# Substitutions in a minibinder against an aphid RNA-directed DNA polymerase

## The starting design

The starting design is a 66-residue minibinder whose two helices, joined by a loop, lie against a mostly helical surface of an RNA-directed DNA polymerase from Aphididae.

Target sequence: MVTSKKDLGVIFCSDLNFHNHIESICCRAFKTLGFVIRTLKNFKLATSLKTLYCSLVKSLLEYASVIWDPYTTADSSHLEQVQRRFFSSAANILGIQHNKHDYLSVSNKLGLISLVDRRMTANLMFLSKLINDSIDAPSLLSQVNFRVPPRSSRSCFPFLIPFHYTNYGKNNPIDRMMRLANEHPTLFSL

Starting binder sequence: SKERIRILRRAIRRIQANQDIATKELLRLIAENGQARKELERVYRMVQSLFNDMIADLRFAVRALQ

In silico complex, binder last:
Amino acid sequence: MVTSKKDLGVIFCSDLNFHNHIESICCRAFKTLGFVIRTLKNFKLATSLKTLYCSLVKSLLEYASVIWDPYTTADSSHLEQVQRRFFSSAANILGIQHNKHDYLSVSNKLGLISLVDRRMTANLMFLSKLINDSIDAPSLLSQVNFRVPPRSSRSCFPFLIPFHYTNYGKNNPIDRMMRLANEHPTLFSL
Amino acid sequence: SKERIRILRRAIRRIQANQDIATKELLRLIAENGQARKELERVYRMVQSLFNDMIADLRFAVRALQ
Repeated sequence: MVTSKKDLGVIFCSDLNFHNHIESICCRAFKTLGFVIRTLKNFKLATSLKTLYCSLVKSLLEYASVIWDPYTTADSSHLEQVQRRFFSSAANILGIQHNKHDYLSVSNKLGLISLVDRRMTANLMFLSKLINDSIDAPSLLSQVNFRVPPRSSRSCFPFLIPFHYTNYGKNNPIDRMMRLANEHPTLFSL
Repeated sequence: SKERIRILRRAIRRIQANQDIATKELLRLIAENGQARKELERVYRMVQSLFNDMIADLRFAVRALQ
């Protein structure tokens, strides 16, 4: 039986599966999005739509994301669906033409990148700040496993990532951040 | 723990910054749209209530950890 607790505004399950948290914030985000759209549909102002969306809806979807960042495509897609609904509604209000299911022109006009890219950036920034001691968290820093490169190898990953038999170990946010840093060497530097 | 209090206080400051951004935009809309002033003032109060509730929840969590 999986148990859950709410801590720091995040729903934790005993196996560190954050699906329930992600479902909760998506539900709240869709409700708040409906409010933003209803409020602003008659004003046709891109700046107002973007400002209220970012401050009320996107902020909810991004709070503490380094803790709960989804490891499944389904949960990641659910978060992204909120922003796609915003794009669809905003395009209708603002008269922005777009192909069905293609919101690139809307996203470019509004200057909003994907939520998955923003979470990747947030994970890498958090890890960098932890390593550079900008975040005073020595218990978290002790979980970082640096790799000593054999020499000038450019393919050497900076982190050794331990194998985990359980979902609790596999879902550890610090391990996830190390995997992301290894996978995106052009975006992460020590 | 002290790390958790620090995390919560940063979260409060981030919510307050977002509240300031939303407040400035809503006040601009109210000033520019006199015909819809009553509707926009209601929206303003609802938006402030949403932010204040989020802040209050986190402040309660901080006190519980102290």

Along the binder's first helix, Arg4 forms a salt bridge with target Asp7, Ala11 meets target Tyr63, and Glu25 hydrogen-bonds to target Ser48. The binder's loop rests on target Phe43, and its second helix covers a largely hydrophobic patch that includes target Phe35, Thr39 and Leu56.

All structures and affinities described here are predictions, with no experimental measurements behind them. Each round modifies the best design so far and is compared with it. Substitutions always refer to the binder.

## Round 1: R4Q

Glutamine replaces Arg4, a first-helix residue that pairs with target Asp7 and leans on target Leu8. Predicted affinity is much lower, and the substitution is dropped. The variant cannot be placed reliably on the target. A likely cause is that neutral glutamine cannot sustain the salt bridge.

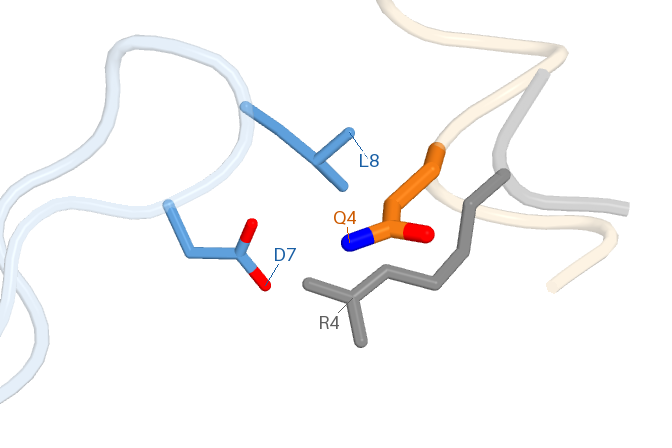
R4Q, overlaid on the earlier pose, with the old side chain in gray, the new one in orange, and target Asp7 and Leu8 in blue. Dashes in these pictures mark polar contacts in a single prediction; the discussion ignores those that don't recur across predictions.

## Round 2: N18S+E25N

In the binder's first helix, Asn18 touches target Ser55, while Glu25 contacts target Thr51 and hydrogen-bonds to the side chain and backbone of target Ser48. Shortening both gives much lower predicted affinity, so the starting design stays. No dependable binding arrangement emerges. The shorter side chains may reach their polar partners poorly, though this round cannot separate their effects.

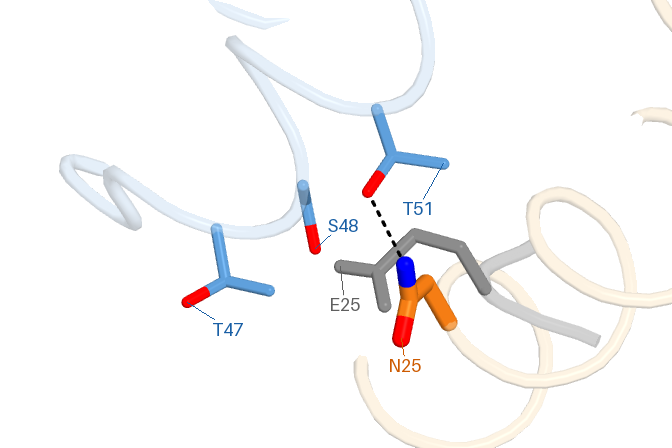
E25N beside target Thr47, Ser48 and Thr51.

## Round 3: L29M+M46K

Binder Leu29, late in the first helix, only grazes target Leu40, Leu45 and Ser48. Binder Met46, in the second helix, lies against target Phe35. With methionine and lysine in their respective places, predicted affinity is higher, and both are carried forward.

Met29 settles against target Leu40, Phe43 and Ser48, and Lys46 keeps the Phe35 contact, probably through its hydrocarbon stem. Binder Glu25 loses its bond to the Ser48 backbone. Flexible methionine plausibly fits this site better than branched leucine, but the gain cannot be assigned to either substitution alone.

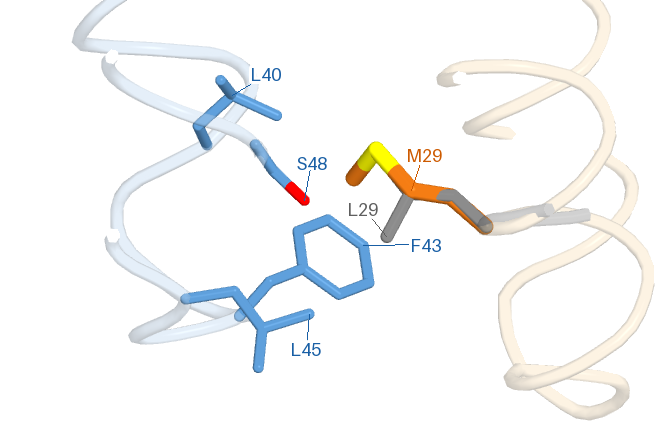
L29M among target Leu40, Phe43, Leu45 and Ser48.

## Round 4: A22R

Arginine replaces Ala22, which lies in the first helix in faint contact with target Leu52 and Ser55. The result is far lower predicted affinity, and alanine is retained. The variant has no well-defined bound position. There may be too little room here for a long, charged side chain, particularly beside a hydrophobic leucine.

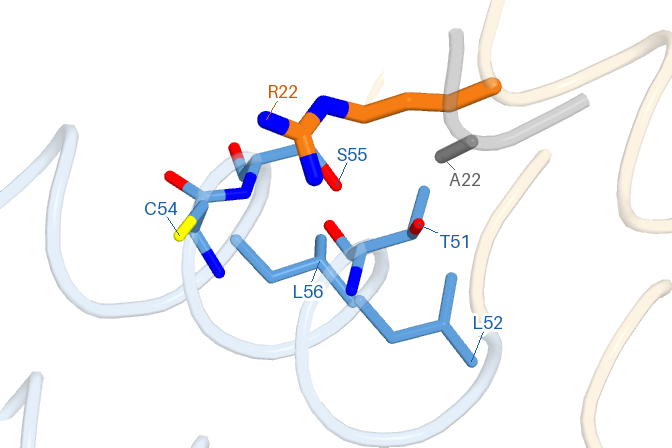
A22R, overlaid on the earlier pose, with target Thr51, Leu52, Cys54, Ser55 and Leu56.

## Round 5: L58F

Leu58, toward the end of the binder's second helix, just brushes target Tyr63. Phenylalanine here makes predicted affinity much higher and joins the best design so far. Phe58 sits against target Gly9 and Tyr63, while binder Arg4 regains its starting contact with target Leu8. The broad ring probably suits these loop residues because glycine leaves space and tyrosine offers an aromatic partner.

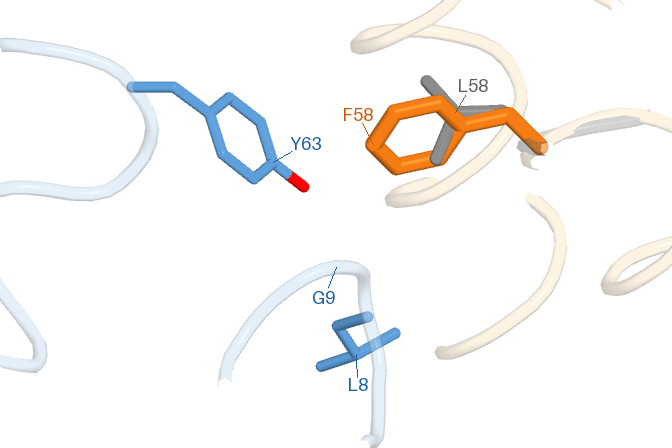
L58F with target Leu8, Gly9 and Tyr63.

## Round 6: E25A

Binder Glu25, which still hydrogen-bonds to target Ser48 and rests against it and Thr51, is trimmed to alanine. Predicted affinity is much lower, so glutamate stays. Ala25 keeps only the Thr51 contact. Losing both the hydrogen bond and the reach to Ser48 is the likely cost.

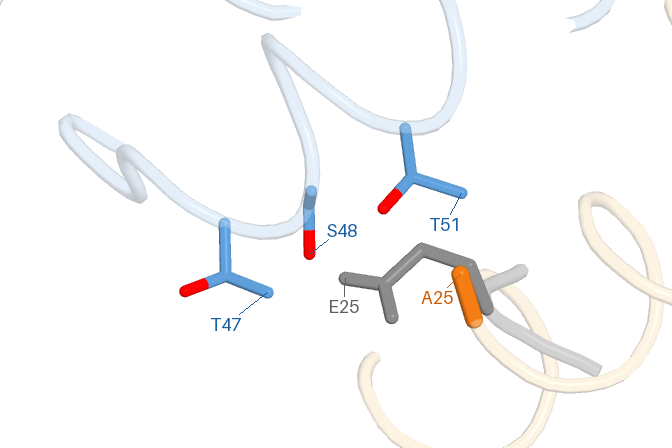
E25A near target Thr47, Ser48 and Thr51.

## Round 7: V47F

In the second helix, binder Val47 contacts target Phe35 and Leu56. Enlarging it to phenylalanine lowers predicted affinity, and the substitution is not kept. Phe47 retains those partners and adds target Val36, Thr39 and Leu52, while binder Glu25 recovers its bond to the target Ser48 backbone. These added contacts do not explain the decline, although crowding is one possibility.

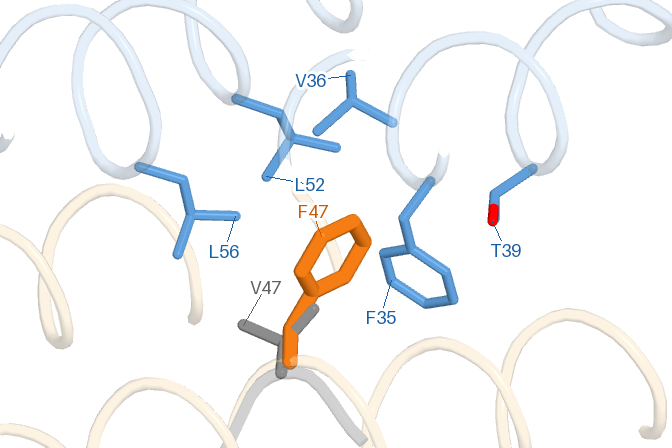
V47F among target Phe35, Val36, Thr39, Leu52 and Leu56.

## Round 8: L8I+V43N

Binder Leu8, in the first helix, touches the target's own Leu8, and binder Val43, in the second, touches target Thr39. Changing them to isoleucine and asparagine leaves predicted affinity far lower, and both are discarded. The variant's placement is too uncertain to assign contacts. Altered branching at position 8, added polarity at position 43, or both could disturb the packing.

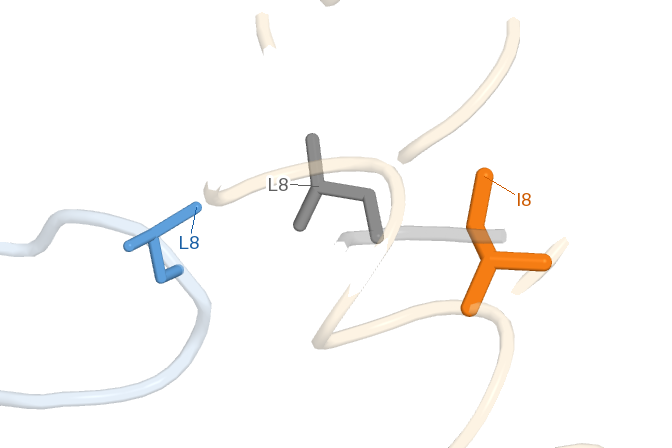
L8I, overlaid on the earlier pose, opposite target Leu8.

## Round 9: N18S

Serine alone now replaces binder Asn18, the neighbor of target Ser55. Predicted affinity is lower than for the best design so far, which stands. Ser18 still touches Ser55, and binder Glu39 gains contact with target Phe43, so the contacts offer no clear reason. Serine may fill the space less well, and may also have contributed to the loss in round 2.

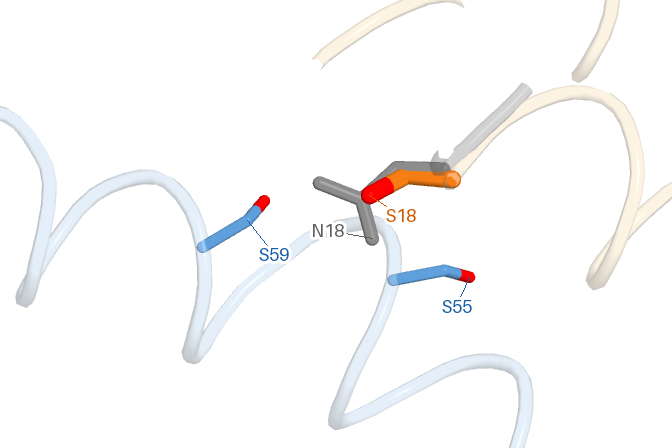
N18S with target Ser55 and Ser59.

## Round 10: D57P

Proline replaces Asp57, a second-helix residue with no consistent target contact. The variant has higher predicted affinity and becomes the best design so far.

Pro57 makes no lasting contact either. Elsewhere, binder Arg14 now lies against target Ser59 and hydrogen-bonds to its backbone, while binder Arg4 loses contact with target Leu8. Proline usually bends or destabilizes a helix, so the benefit may come indirectly from a change in binder shape, or from removing a negative charge.

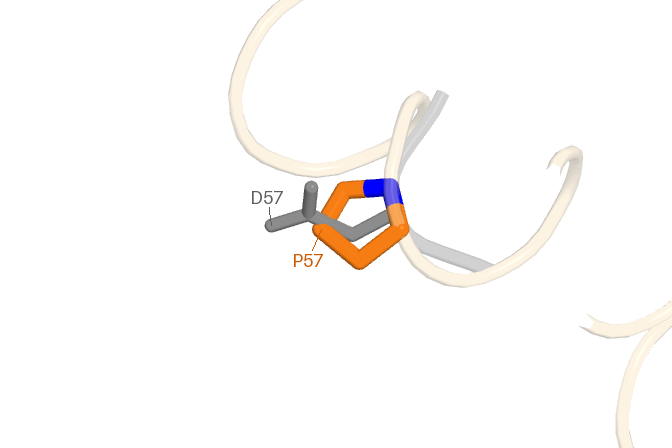
D57P, with no target residue near enough to be shown.

## Round 11: E39D+F58Y

Both positions are in the binder's second helix, where Glu39 skims target Thr39 and Phe43, and Phe58 covers target Gly9 and Tyr63. Predicted affinity is lower with aspartate and tyrosine, and neither is adopted. Asp39 has no persistent contact, whereas Tyr58 keeps the same partners as phenylalanine. The shorter acid or a poorly accommodated hydroxyl could be responsible.

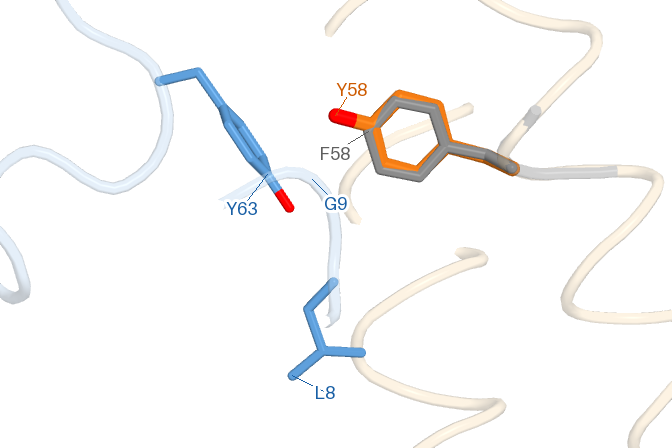
F58Y beside target Leu8, Gly9 and Tyr63.

## Round 12: F51M

Binder Phe51, midway along the second helix, presses against target Ser55 and Leu56. Methionine in its place yields much lower predicted affinity, so phenylalanine remains. No convincing model of the complex results. Since methionine is also hydrophobic, the ring's size and rigidity probably matter here.

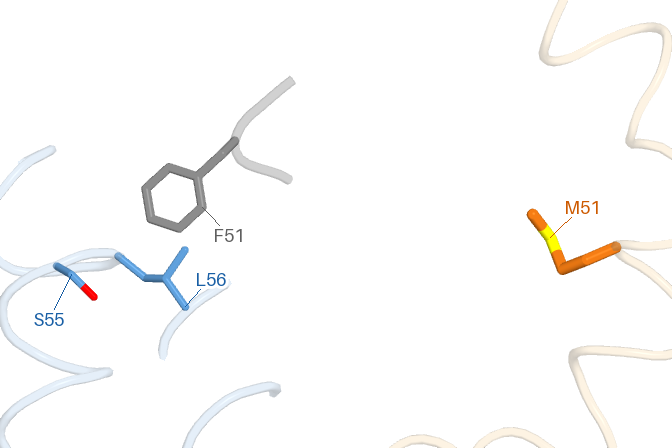
F51M, overlaid on the earlier pose, with target Ser55 and Leu56.

## Round 13: F58V

Valine replaces binder Phe58, whose ring spans target Gly9 and Tyr63. Predicted affinity is far lower, and the variant is set aside.

Val58 reaches only Tyr63. Binder Ile7 loses its contact with target Leu8, and binder Arg14 releases target Ser59. New contacts from binder Glu3 to target Ala137 and Ser139, and from binder Arg6 to the backbone of target Asp136, do not compensate. Valine appears too small to hold this end of the interface in place.

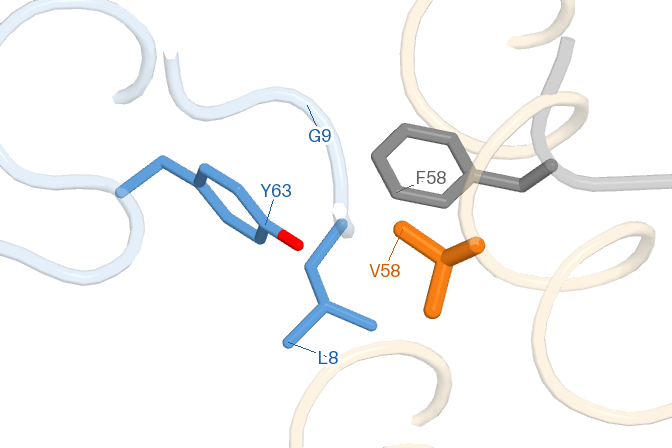
F58V near target Leu8, Gly9 and Tyr63.

## Round 14: R14F+E25L

In the first helix, binder Arg14 bonds to the target Ser59 backbone and touches target Tyr63, while binder Glu25 bonds to target Ser48 and touches target Thr51. Making both hydrophobic lowers predicted affinity, and the polar residues stay.

Phe14 and Leu25 keep those neighbors but cannot form the hydrogen bonds, which probably accounts for the loss. Leu25 also reaches target Leu52 as binder Leu26 leaves it, and binder Phe58 gains contact with target Leu8. The decline is milder than with E25A, suggesting that bulk at position 25 has some value, though the paired substitution clouds the comparison.

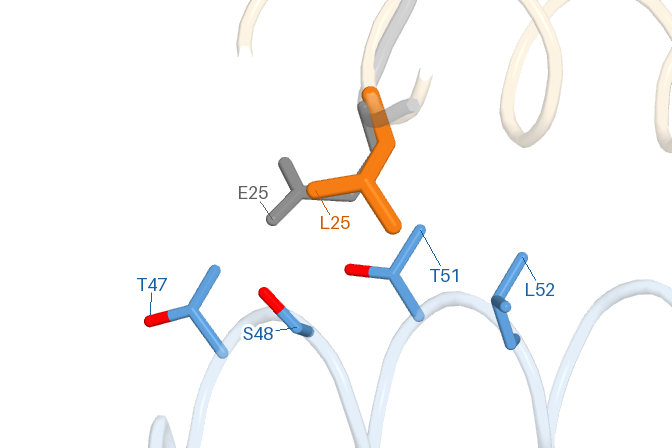
E25L with target Thr47, Ser48, Thr51 and Leu52.

## Round 15: A11Y

Binder Ala11, in the first helix, sits against target Tyr63. With tyrosine here, predicted affinity is much lower, and alanine is kept. Tyr11 still meets Tyr63, and binder Met54 gains contact with target Leu60. However, binder Ile7 and Arg14 part from target Leu8 and Ser59, respectively. The large ring may wedge this stretch of helix away from the target.

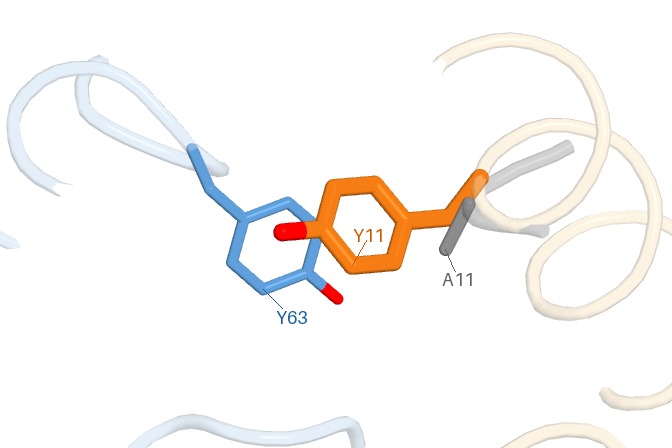
A11Y next to target Tyr63.

## Round 16: F58T

Threonine replaces binder Phe58, the partner of target Gly9 and Tyr63. Much lower predicted affinity follows, so phenylalanine is retained. Thr58 makes no stable contact, the binder shifts on the target, and binder Arg14 loses target Ser59 and Tyr63. A small, polar side chain seems unable to supply the packing surface that the ring provides.

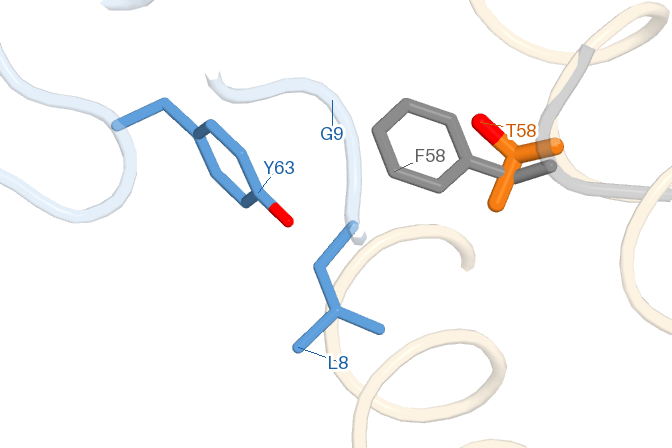
F58T with target Leu8, Gly9 and Tyr63.

## The final design: L29M+M46K+D57P+L58F

The best design overall is the one from round 10. Its predicted affinity is much higher than that of the starting design, and its interface is modelled with confidence.

Final binder sequence: SKERIRILRRAIRRIQANQDIATKELLRMIAENGQARKELERVYRKVQSLFNDMIAPFRFAVRALQ

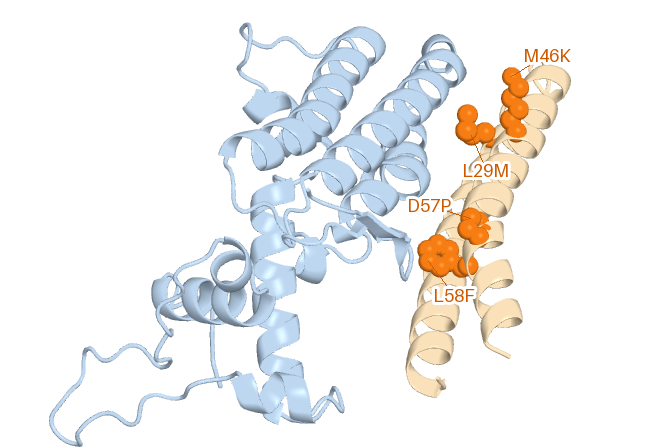
The final complex, with the target in pale blue, the binder in pale orange, and the side chains of L29M+M46K+D57P+L58F as orange spheres.

## What this target wants from a binder

The predictions favor hydrophobic side chains matched in size to each site. Phenylalanine is preferred at binder position 58, against target Gly9 and Tyr63, and at position 51, against target Ser55 and Leu56. Valine does better than phenylalanine at position 47. Binder Met29, favored together with Lys46, fits among target Leu40, Phe43 and Leu45.

They also favor polar side chains long enough to reach their partners: binder Arg4 for target Asp7, binder Asn18 for target Ser55, binder Glu25 for target Ser48 and, less certainly, binder Arg14 for the target Ser59 backbone. Binder Pro57 seems to help indirectly, and that benefit may be specific to this scaffold.

On these predictions, the changes to avoid are bulky replacements for binder Ala11 and Ala22, small residues at position 58, loss of the ring at position 51, and removal of the salt bridge to target Asp7 or the hydrogen bond from Glu25 to the target Ser48 side chain.